Swapping Residues on a Nanobody Against 6-carboxy-5,6,7,8-tetrahydropterin Synthase

Target, 6-carboxy-5,6,7,8-tetrahydropterin synthase from Cellvibrionales (possibly one domain of it): MSSLITIEVNKEDMKFSAAHFTIFSATERERLHGHNFRVSMSISSPANRNGLAFSYKILKDKMRALCDELDEYTLLPAQSQYLALKHEGDAIVAHFNGETLWFAKSDCKLLPIPNTTVEAFATYLLDRFLHDDDFVSRYDIAQVEMKVSSGPGQWGSCIWREASDI
Starting binder, a nanobody: QVQLVEYGGGSVQAGGYLRLSCVASGSTISNYAMGWYRQAPGKERELVASIGIFGYATYADSVKGRFTISRDNAKNTVYLQMNSLKPEDTAVYYCAAGKYPPSNYQYWGQGTQVTVSS

This is the structural model for those sequences.
């Protein structure tokens, strides 16, 4: 049996600048604000004679592309139970606790997540990485961890492990 | 290993709605990508919707905006909410599960008939 080996990719250009707000309850949310969110990824695969069968550049390029999709947007949680989102012409109209926010549609990305938190971003990015193509099965990857930070000392993370059938 | 059973099929008038469910047994679906396929008489089976382990969903163009896939891992169940149904949606609908890649589904249900009349 091959030992598992791990690659961690944590580069300064794996980031996205975005506006957001965390929702705490039906009546409490942050005000709209922004962060330079940073992204880190670790993957584990079985060792082979030459180590991993793909270059680190492939991982960096995939993660940069995902970060670019979020960069310079207001990110809104399409699955929030407290934030009602509605398309009205060229606007996204958000209702929260009797408040109404209007956004230009072109400035927004509606993400299929329940809240715009670092752990939800990590989960979203991980699910995209796993789902978007056959990279994971092609390189026999057994584990992926995605981490997102909104500032020093604060990370949200999500991990996927290949299921064991026996 | 994973066994899948579809429920909720039936007959409905155009413009109506149905909710399909896919109940899994033998293993938890929490580490599986899930999908709904359909096959109309005389046609190839086609992907309708897929959902990743953590809930990222994709849809065929023909159903976008009308169908919603969701998963409830605690109930070991995947759903397909079908709204604004059209006669063209008439088909046998199959639930599928696969580890990865999502397009390589290993486990399939027996199917449930959906019939949409005008």
């Amino acid at each position: 049996m091959s030992s598992l080996i791990t690659i961690e990719v944590n580069k300064e250009d794996m980031k996205f600048s975005a506006a957001h707000f965390t929702i705490f309850s039906a009546t409490e949310r942050e005000r709209l604000h922004g962060h330079n969110f940073r992204v880190s990824m670790s993957i584990s695969s079985p060792a082979n004679r030459n180590g991993l069968a793909f270059s680190y550049k492939i991982l960096k390029d995939k993660m940069r592309a995902l970060c670019d999709e979020l960069d310079e947007y207001t990110l809104l949680p399409a699955q929030s139970q407290y934030l009602a989102l509605k398309h009205e012409g060229d606007a996204i109209v958000a209702h929260f606790n009797g408040e109404t926010l209007w956004f230009a549609k072109s400035d927004c990305k509606l993400l299929p997540i329940p809240n715009t938190t670092v752990e939800a971003f990590a989960t979203y990015l991980l699910d995209r990485f796993l789902h978007d193509d056959d990279f994971v099965s092609r390189y026999d990857i057994a584990q992926v961890e995605m981490k997102v930070s909104s500032g020093p000392g604060q990370w949200g993370s999500c991990i996927w492990r290949e299921a064991s059938d026996i | 290993q994973v066994q899948l059973v579809e429920y909720g099929g039936g007959s409905v008038q155009a413009g109506g709605y149905l909710r399909l469910s896919c109940v899994a047994s033998g293993s938890t679906i929490s580490n599986y990508a899930m999908g709904w396929y359909r096959q109309a008489p005389g046609k190839e089976r086609e992907l309708v919707a897929s959902i990743g382990i953590f809930g990222y969903a994709t849809y065929a163009d023909s159903v976008k905006g009308r169908f919603t896939i969701s998963r409830d891992n605690a109930k070991n169940t995947v759903y397909l909410q079908m709204n604004s149904l059209k006669p063209e949606d008439t088909a046998v609908y199959y639930c599928a599960a696969g580890k990865y890649p999502p397009s390589n589904y290993q486990y399939w249900g027996q199917g449930t008939q959906v019939t949409v009349s005008s």

Enzymes of this family help make the precursor of queuosine, a modified base found in tRNA. The site lay on one face of the target. A helix supplied Thr123, Tyr124, Leu126, Asp127, Arg128, Leu130 and His131; nearby strands added Cys158 and Trp160, and loops added acidic residues such as Asp133, Asp140 and Glu162. It was therefore a greasy, aromatic patch ringed by charge. Binder residues are numbered sequentially along the chain shown. In the starting design, the second binding loop (residues 50 to 58) covered the helix, while the third (around 99 to 105) reached toward the acidic loops.

Every structure and outcome here was computed; nothing was measured in an assay. Each mutant was compared with the template, meaning the best design so far, and replaced it only when predicted to bind better.

The first mutant combined I53A, F54L, P101W and P102A. In the template, Ile53 and Phe54 each made a backbone hydrogen bond to the target's Asp127. Ile53 also packed against Trp160, and Phe54 against Thr123, Leu126, Asp127, Cys158 and Trp160. Pro102 rested on His131, and Pro101 only grazed the target. The mutant was predicted to lose a great deal of affinity, so the template stayed. No reliable placement emerged, so there were no new contacts to read. Perhaps Ala53 and Leu54 filled the greasy patch less well, but the four swaps were not separated.

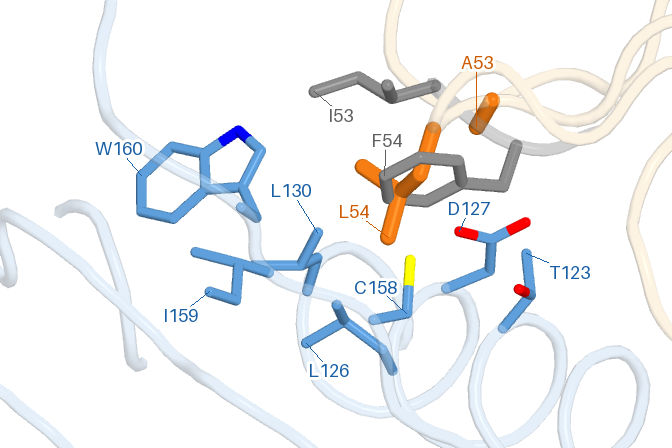
Close-up of I53A and F54L, with the old side chains in gray, the new ones in orange, and target residues including Leu126, Asp127 and Trp160 in blue. Only one of the repeated predictions is pictured each time, with dashes for its possible hydrogen bonds; the text goes by what most predictions agree on, which may be fewer bonds.

Next came F54W with Y100N. Phe54 had the contacts just described, and Tyr100 lay against Trp160. The target was predicted to associate more readily with this mutant than with the template, and both swaps were carried forward. Trp54 kept the backbone bond and most of the packing, though not Trp160. The Asn100 side chain hydrogen-bonded to the backbone of Ala163 and packed on Glu162. A likely reason is that asparagine suited these polar surroundings, but the pair was tested only together.

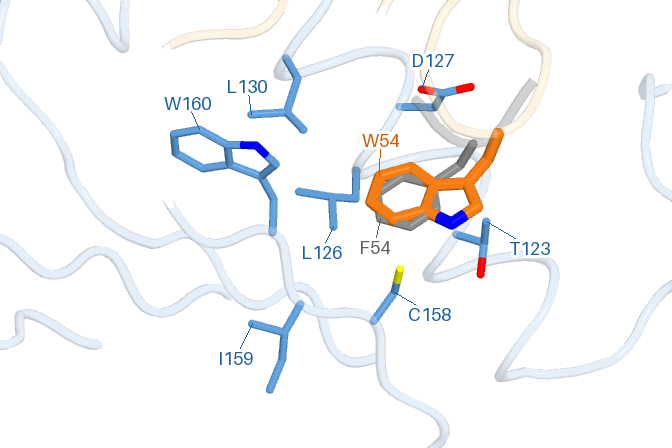
Close-up of F54W beside the target's Thr123, Leu126, Asp127, Cys158 and Trp160.

The following mutant carried S50D, I51W, P101G and P102L. Ser50 hydrogen-bonded to His131 and packed on it, while Ile51 merely brushed that residue. Pro101 now packed on Val136, Ser137 and Trp160, and Pro102 on Trp160. The mutant's predicted affinity, set against the template's, came out far behind, and all four swaps were dropped. The model settled on no trustworthy pose. Glycine has no side chain to replace Pro101's packing, which may have contributed.

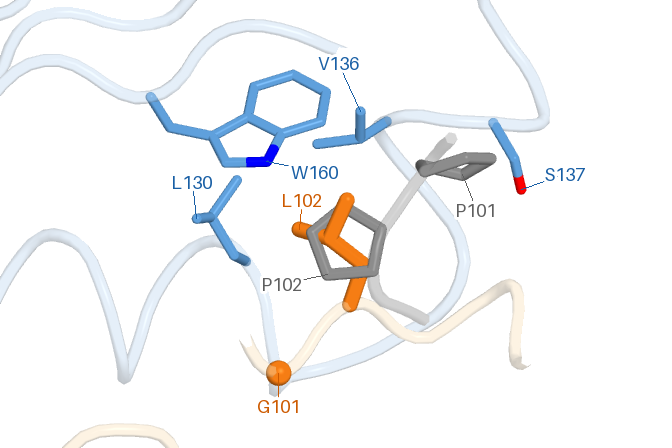
Close-up of P101G and P102L near the target's Leu130, Val136, Ser137 and Trp160.

I51N and N100R were then tried together. Ile51 had little contact, whereas Asn100 packed on Glu162 and bonded to the backbone of Ala163. For binding to the target, the pair was predicted to be harmful, though not drastically so, and the template was kept. Arg100 formed salt bridges with Asp140 and Glu162, but it also sat close to the target's Arg49, and the bond to Ala163 was lost. Repulsion between the two arginines may have offset the new attractions.

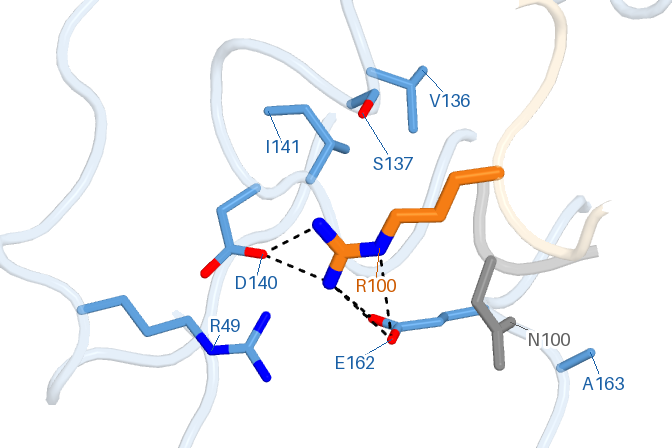
Close-up of N100R among the target's Arg49, Asp140, Ile141, Glu162 and Ala163.

Consider W54F, G55R, P102L and S103L. Trp54 packed on Thr123, Leu126, Asp127 and Cys158; both it and Gly55 made backbone hydrogen bonds to Asp127. Pro102 touched Trp160, and Ser103 skimmed Leu130, Asp133 and Asp134. Relative to the template, the mutant's predicted affinity was greatly lowered, and nothing was carried forward. Its pose was too uncertain to interpret. Leucine at 103, a greasy side chain near two acids, may have been a poor match, but any of the four swaps could have done the damage.

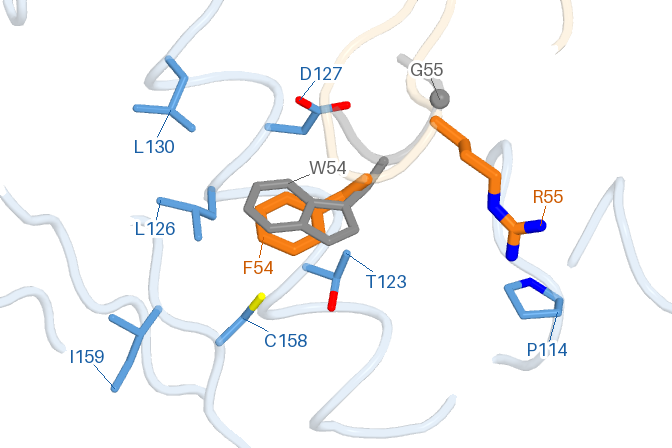
Close-up of W54F and G55R near the target's Pro114, Thr123, Leu126, Asp127 and Cys158.

The next mutant paired I53S with Y56F. Ile53 kept its backbone bond to Asp127. Tyr56 packed on Tyr124, Asp127, Arg128 and His131, with a backbone bond to Asp127 and a side-chain hydrogen bond to Arg128. The pair likely disfavored complex formation strongly, according to the prediction, and the template stood. No dependable contacts could be assigned. Phenylalanine lacks tyrosine's hydroxyl, so it could not replace the bond to Arg128, a plausible part of the loss.

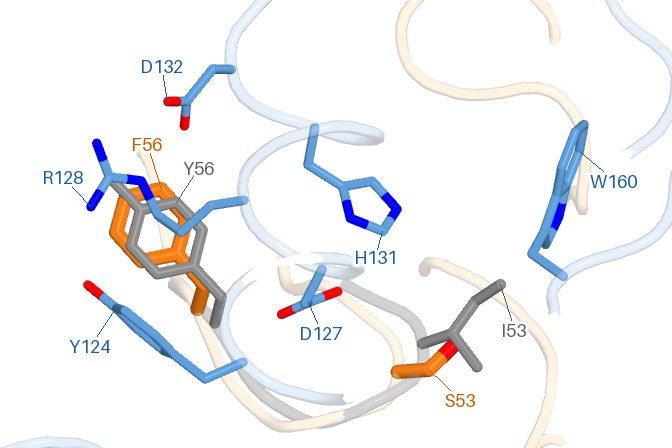
Close-up of I53S and Y56F near the target's Tyr124, Asp127, Arg128, His131 and Trp160.

A33K, S50Q, T58A and Y105R all fell around the target's His131. Ser50 packed on it and hydrogen-bonded to it, while Ala33, Thr58 and Tyr105 touched it only lightly. This mutant was predicted to lose much of its affinity for the target, leaving the template unchanged. The modelled placement was unreliable. Two long, positively charged side chains may have been hard to fit in a spot where the old residues made such light contact.

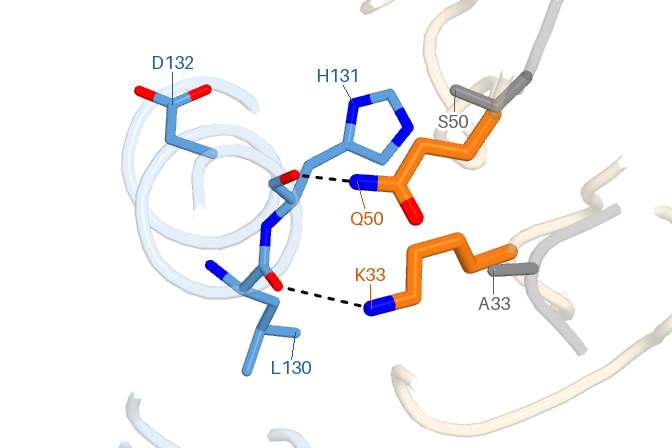
Close-up of A33K and S50Q beside the target's Leu130, His131 and Asp132.

Then came I51Q, W54M, Y56N and N100M. Trp54 and Tyr56 supplied much of the packing on the helix, Asn100 bonded to the backbone of Ala163, and Ile51 did little. The target was predicted to associate far less readily with this mutant than with the template, which was retained. Again no firm pose was available. Two aromatic side chains had gone at once, a probable weakness, though the other swaps cannot be cleared.

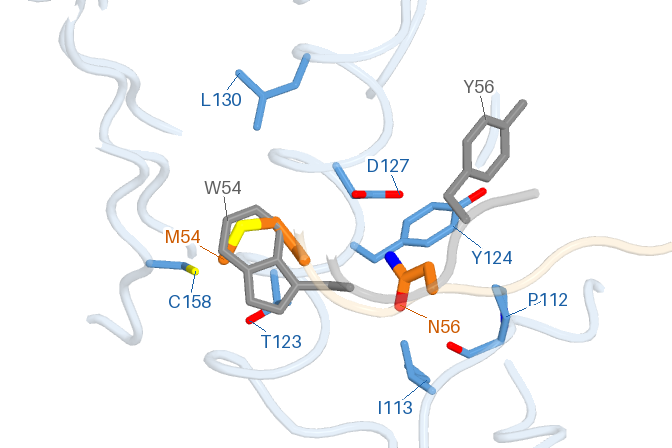
Close-up of W54M and Y56N near the target's Ile113, Thr123, Tyr124, Asp127 and Cys158.

Y56W was joined by S103Y. Tyr56 had its packing, its backbone bond and its side-chain bond to Arg128; Ser103 had only glancing contacts. The mutant's predicted affinity came out far behind the template's, and neither swap was kept. Trp56 preserved the packing and the backbone bond but lost the bond to Arg128. Tyr103 packed on Asp133 and Asp134, while Asn100, Pro101 and Pro102 each gave up a contact. The missing hydrogen bond may explain part of the loss.

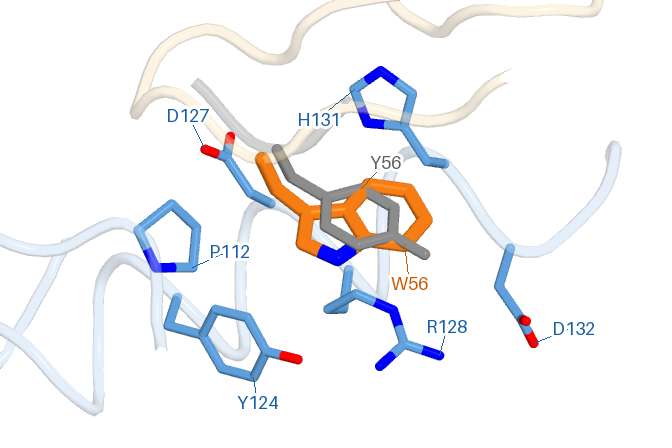
Close-up of Y56W beside the target's Tyr124, Asp127, Arg128, His131 and Asp132.

The next mutant held I53L, P101N, N104D and Y105F. Ile53 offered its backbone bond to Asp127, and Pro101 packed on Val136, Ser137 and Trp160. Asn104 had no steady contact, and Tyr105 barely met His131. For binding to the target, the set was predicted to be beneficial, and all four swaps entered the template. Leu53 kept the backbone bond. The Asn101 side chain hydrogen-bonded to the backbones of Leu130 and Asp133 and packed on His131, while Lys99 gained a salt bridge with Glu162. Asparagine's polar side chain, able to form bonds that proline's cannot, may have helped.

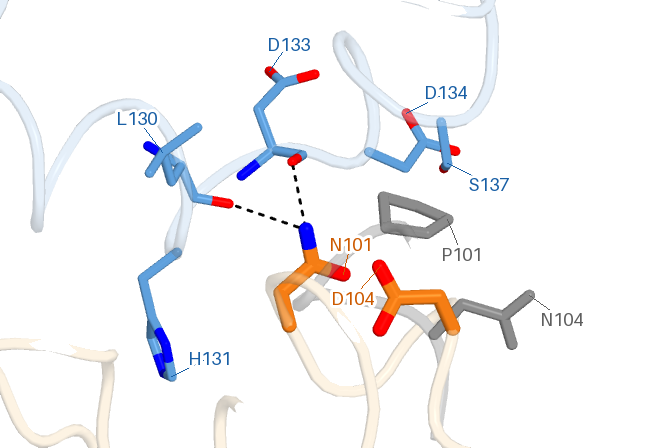
Close-up of P101N and N104D near the target's Leu130, His131, Asp133 and Ser137, with the old binder laid onto the new pose.

Consider L53P with T58P. Leu53 made its backbone bond to Asp127, and Thr58 lightly touched His131 and Asp132. Relative to the template, the mutant's predicted affinity was lowered by a wide margin, so the template did not change. Pro53 lost the backbone bond, and Tyr56 lost its bond to Arg128. Pro58 packed on His131, and Asn31 gained bonds to Trp160 and Arg161, evidently without making up the difference. The loss of the bond at 53 is the likeliest culprit the contacts offer.

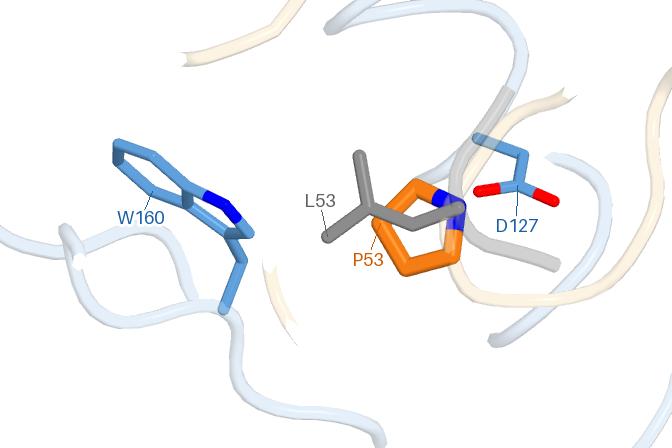
Close-up of L53P beside the target's Asp127 and Trp160.

W54F was next combined with N100Y. Trp54 now packed on Trp160 as well as Thr123, Leu126, Asp127 and Cys158, and Asn100 lay on Leu130 and Trp160. The combination likely disfavored complex formation by a large margin, the model indicated, and was set aside. Phe54 lost only Trp160, while Tyr100 packed on Val136, Ser137 and Trp160 and hydrogen-bonded to Glu162. Phenylalanine's smaller ring may have mattered, but these contacts do not account for so large a drop.

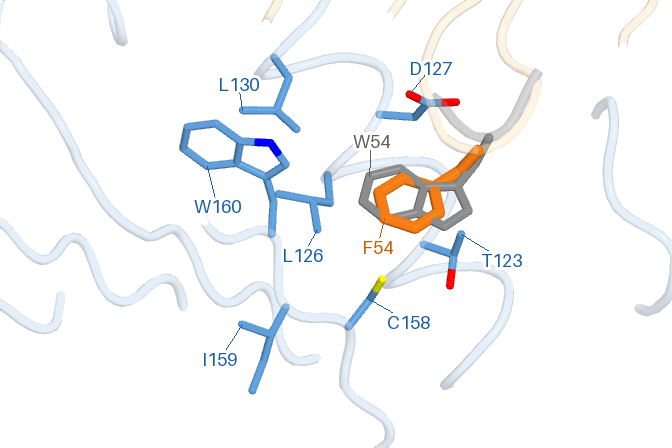
Close-up of W54F near the target's Thr123, Leu126, Asp127, Cys158 and Trp160.

I51L and L53I exchanged one greasy residue for another at each position. Ile51 skimmed His131, and Leu53 held its backbone bond to Asp127. This mutant was predicted to lose affinity for the target, by a moderate amount, and the template was retained. Both positions kept their old contacts. Asp104 gained a hydrogen bond to Ser137, while Asn100 lost its packing on Trp160. The contacts give no clear reason for the decline.

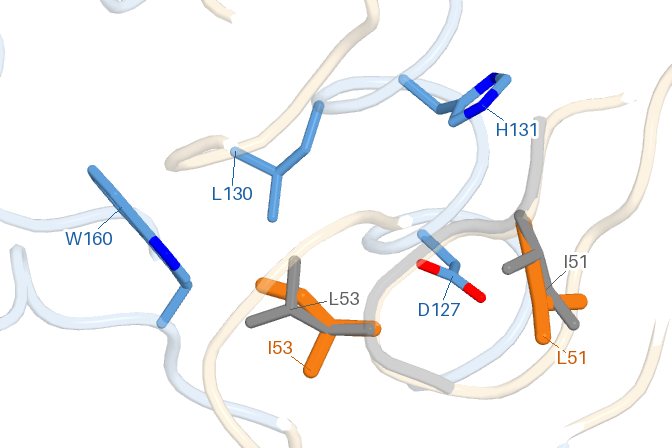
Close-up of I51L and L53I beside the target's Asp127, Leu130, His131 and Trp160.

Y56L came with P102N. Tyr56 still combined packing on the helix with its bonds to Asp127 and Arg128; Pro102 only brushed His131. The target was predicted to associate much less readily with this mutant than with the template, and both swaps were discarded. The pose could not be trusted. Leucine can pack, but it has no polar group to bond with Arg128, which probably counted against it.

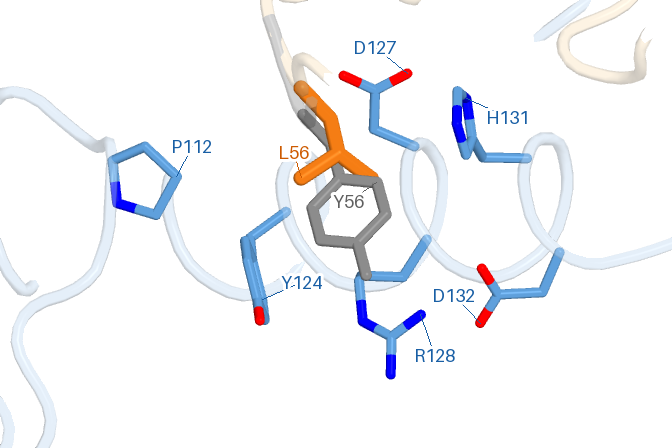
Close-up of Y56L near the target's Tyr124, Asp127, Arg128, His131 and Asp132.

Another mutant joined L53A, W54F, N100Y and N101W. Leu53 and Trp54 made backbone bonds to Asp127, Trp54 and Asn100 packed on the greasy patch, and the Asn101 side chain bonded to the backbones of Leu130 and Asp133. The mutant's predicted affinity came out far behind the template's, which stayed in place. Ala53 and Phe54 kept their contacts, and Tyr100 gained hydrogen bonds to Ile141 and Glu162. Trp101, however, packed on His131 without either of asparagine's bonds, one possible cause among four swaps.

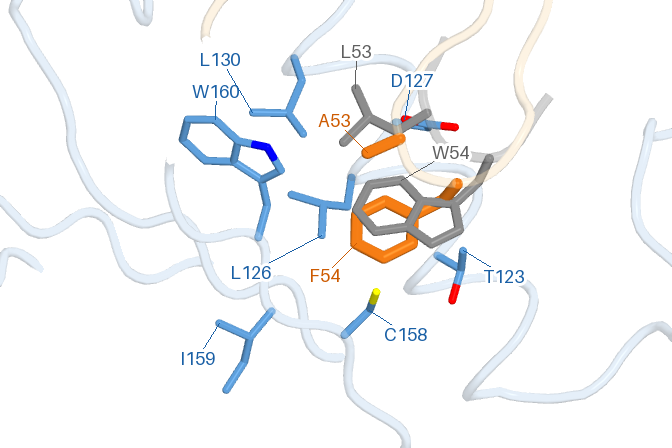
Close-up of L53A and W54F near the target's Thr123, Leu126, Asp127, Cys158 and Trp160.

Y56S and S103P followed. Tyr56 had the same packing and hydrogen bonds as before, and Ser103 only grazed Asp134 and Ser137. For binding to the target, the pair was predicted to be very harmful, and the template survived intact. No clear placement was found. Serine is much smaller than tyrosine and has no ring, so it probably could not cover the same surface.

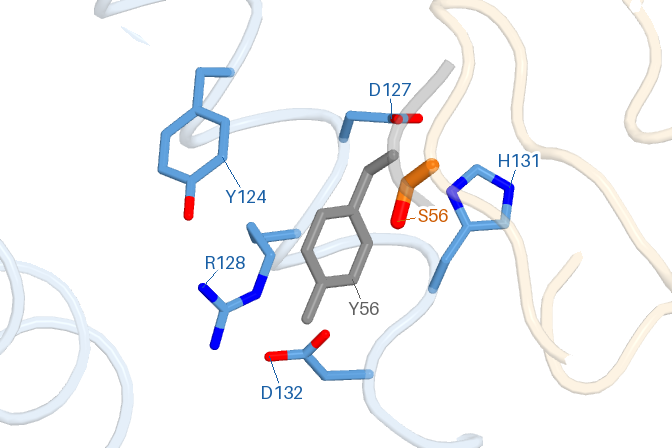
Close-up of Y56S beside the target's Tyr124, Asp127, Arg128, His131 and Asp132.

Consider G52T and S103H. Gly52 lightly touched Asp127 and His131, and Ser103 did the same with Asp134 and Ser137. Relative to the template, the mutant's predicted affinity was sharply lowered, and neither swap was adopted. The model again gave no usable contacts. Threonine added bulk where glycine had none, which may have crowded the loop against the helix, but the histidine could equally be to blame.

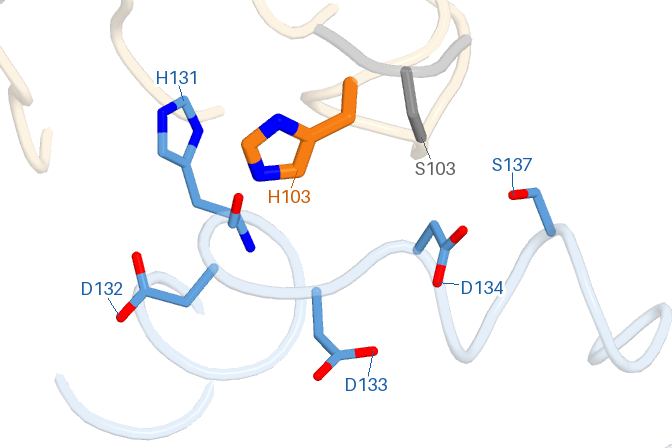
Close-up of S103H near the target's His131, Asp132, Asp133, Asp134 and Ser137, with the mutant laid onto the earlier design's pose.

L53F was tested with G55R. Leu53 and Gly55 each contributed a backbone hydrogen bond to Asp127. The pair likely favored complex formation, by the model's estimate, and both swaps were carried forward. Both backbone bonds remained. Phe53 packed on Thr123, Leu126, Asp127, Leu130, Cys158 and Trp160, while Arg55 hydrogen-bonded to Gln79 and packed on Pro112 and Pro114. The binder shifted, and Trp54 gave up Leu126 and Cys158 but gained Ile113. Added aromatic surface at 53 and longer reach at 55 are both plausible reasons.

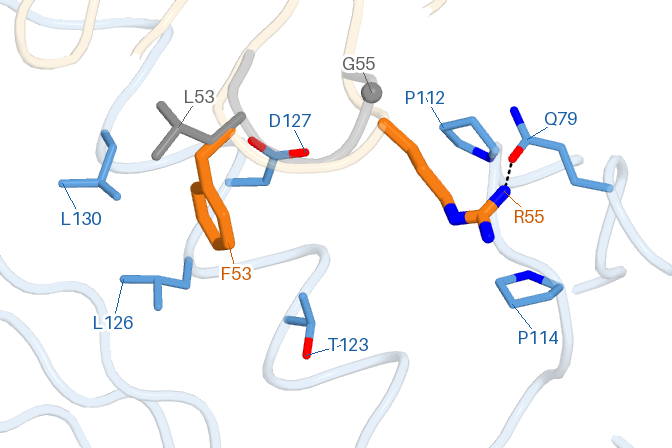
Close-up of L53F and G55R near the target's Gln79, Pro112, Pro114, Leu126 and Asp127.

This last mutant was the best design overall, predicted to bind far better than the starting one. It differed by I53F, F54W, G55R, Y100N, P101N, N104D and Y105F.

Final binder: QVQLVEYGGGSVQAGGYLRLSCVASGSTISNYAMGWYRQAPGKERELVASIGFWRYATYADSVKGRFTISRDNAKNTVYLQMNSLKPEDTAVYYCAAGKNNPSDFQYWGQGTQVTVSS

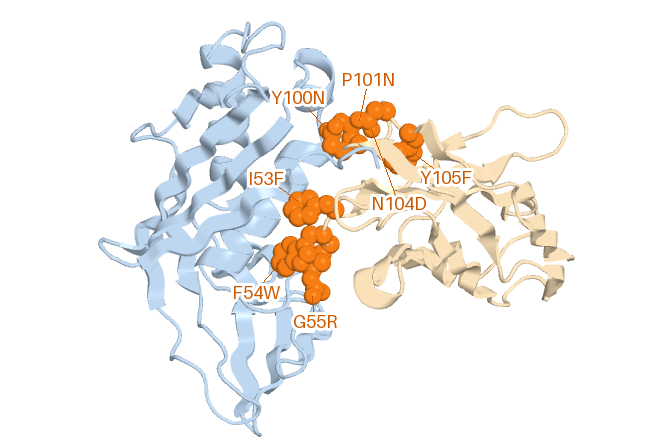
The whole final complex, with the target in pale blue, the binder in pale orange, and the side chains that differ from the start shown as orange spheres.

What does this target want from a binder? The predictions favor large aromatic side chains at 53 and 54, set against the greasy patch around Thr123, Leu126 and Trp160, with the loop's backbone bonded to Asp127. At 53, alanine, serine and proline all appeared in losing mutants; at 54, so did leucine, methionine and a return to phenylalanine. Each had company, so the blame is shared.

Tyrosine at 56 has the most consistent support: phenylalanine, tryptophan, asparagine, leucine and serine were all tried there, and every mutant fell far behind. A ring that can also hydrogen-bond to Arg128 seems to be what the position needs. Arginine at 55 looks useful for reaching Gln79 and the nearby prolines, although it also appeared in one losing combination.

In the third loop, the predictions favor small polar side chains. Asparagine at 100 and 101 can bond to the target's backbone around Leu130 and Asp133, and Lys99 pairs with Glu162. Arginine at 100 risks meeting Arg49. Changes at Ser50, Gly52 and Ser103 never appeared in a winning mutant, so leaving them alone is the cautious choice, as is avoiding proline at 53 and extra bulk or positive charge around His131. Most swaps were tested in groups, so these lessons are best treated as leads to test one at a time.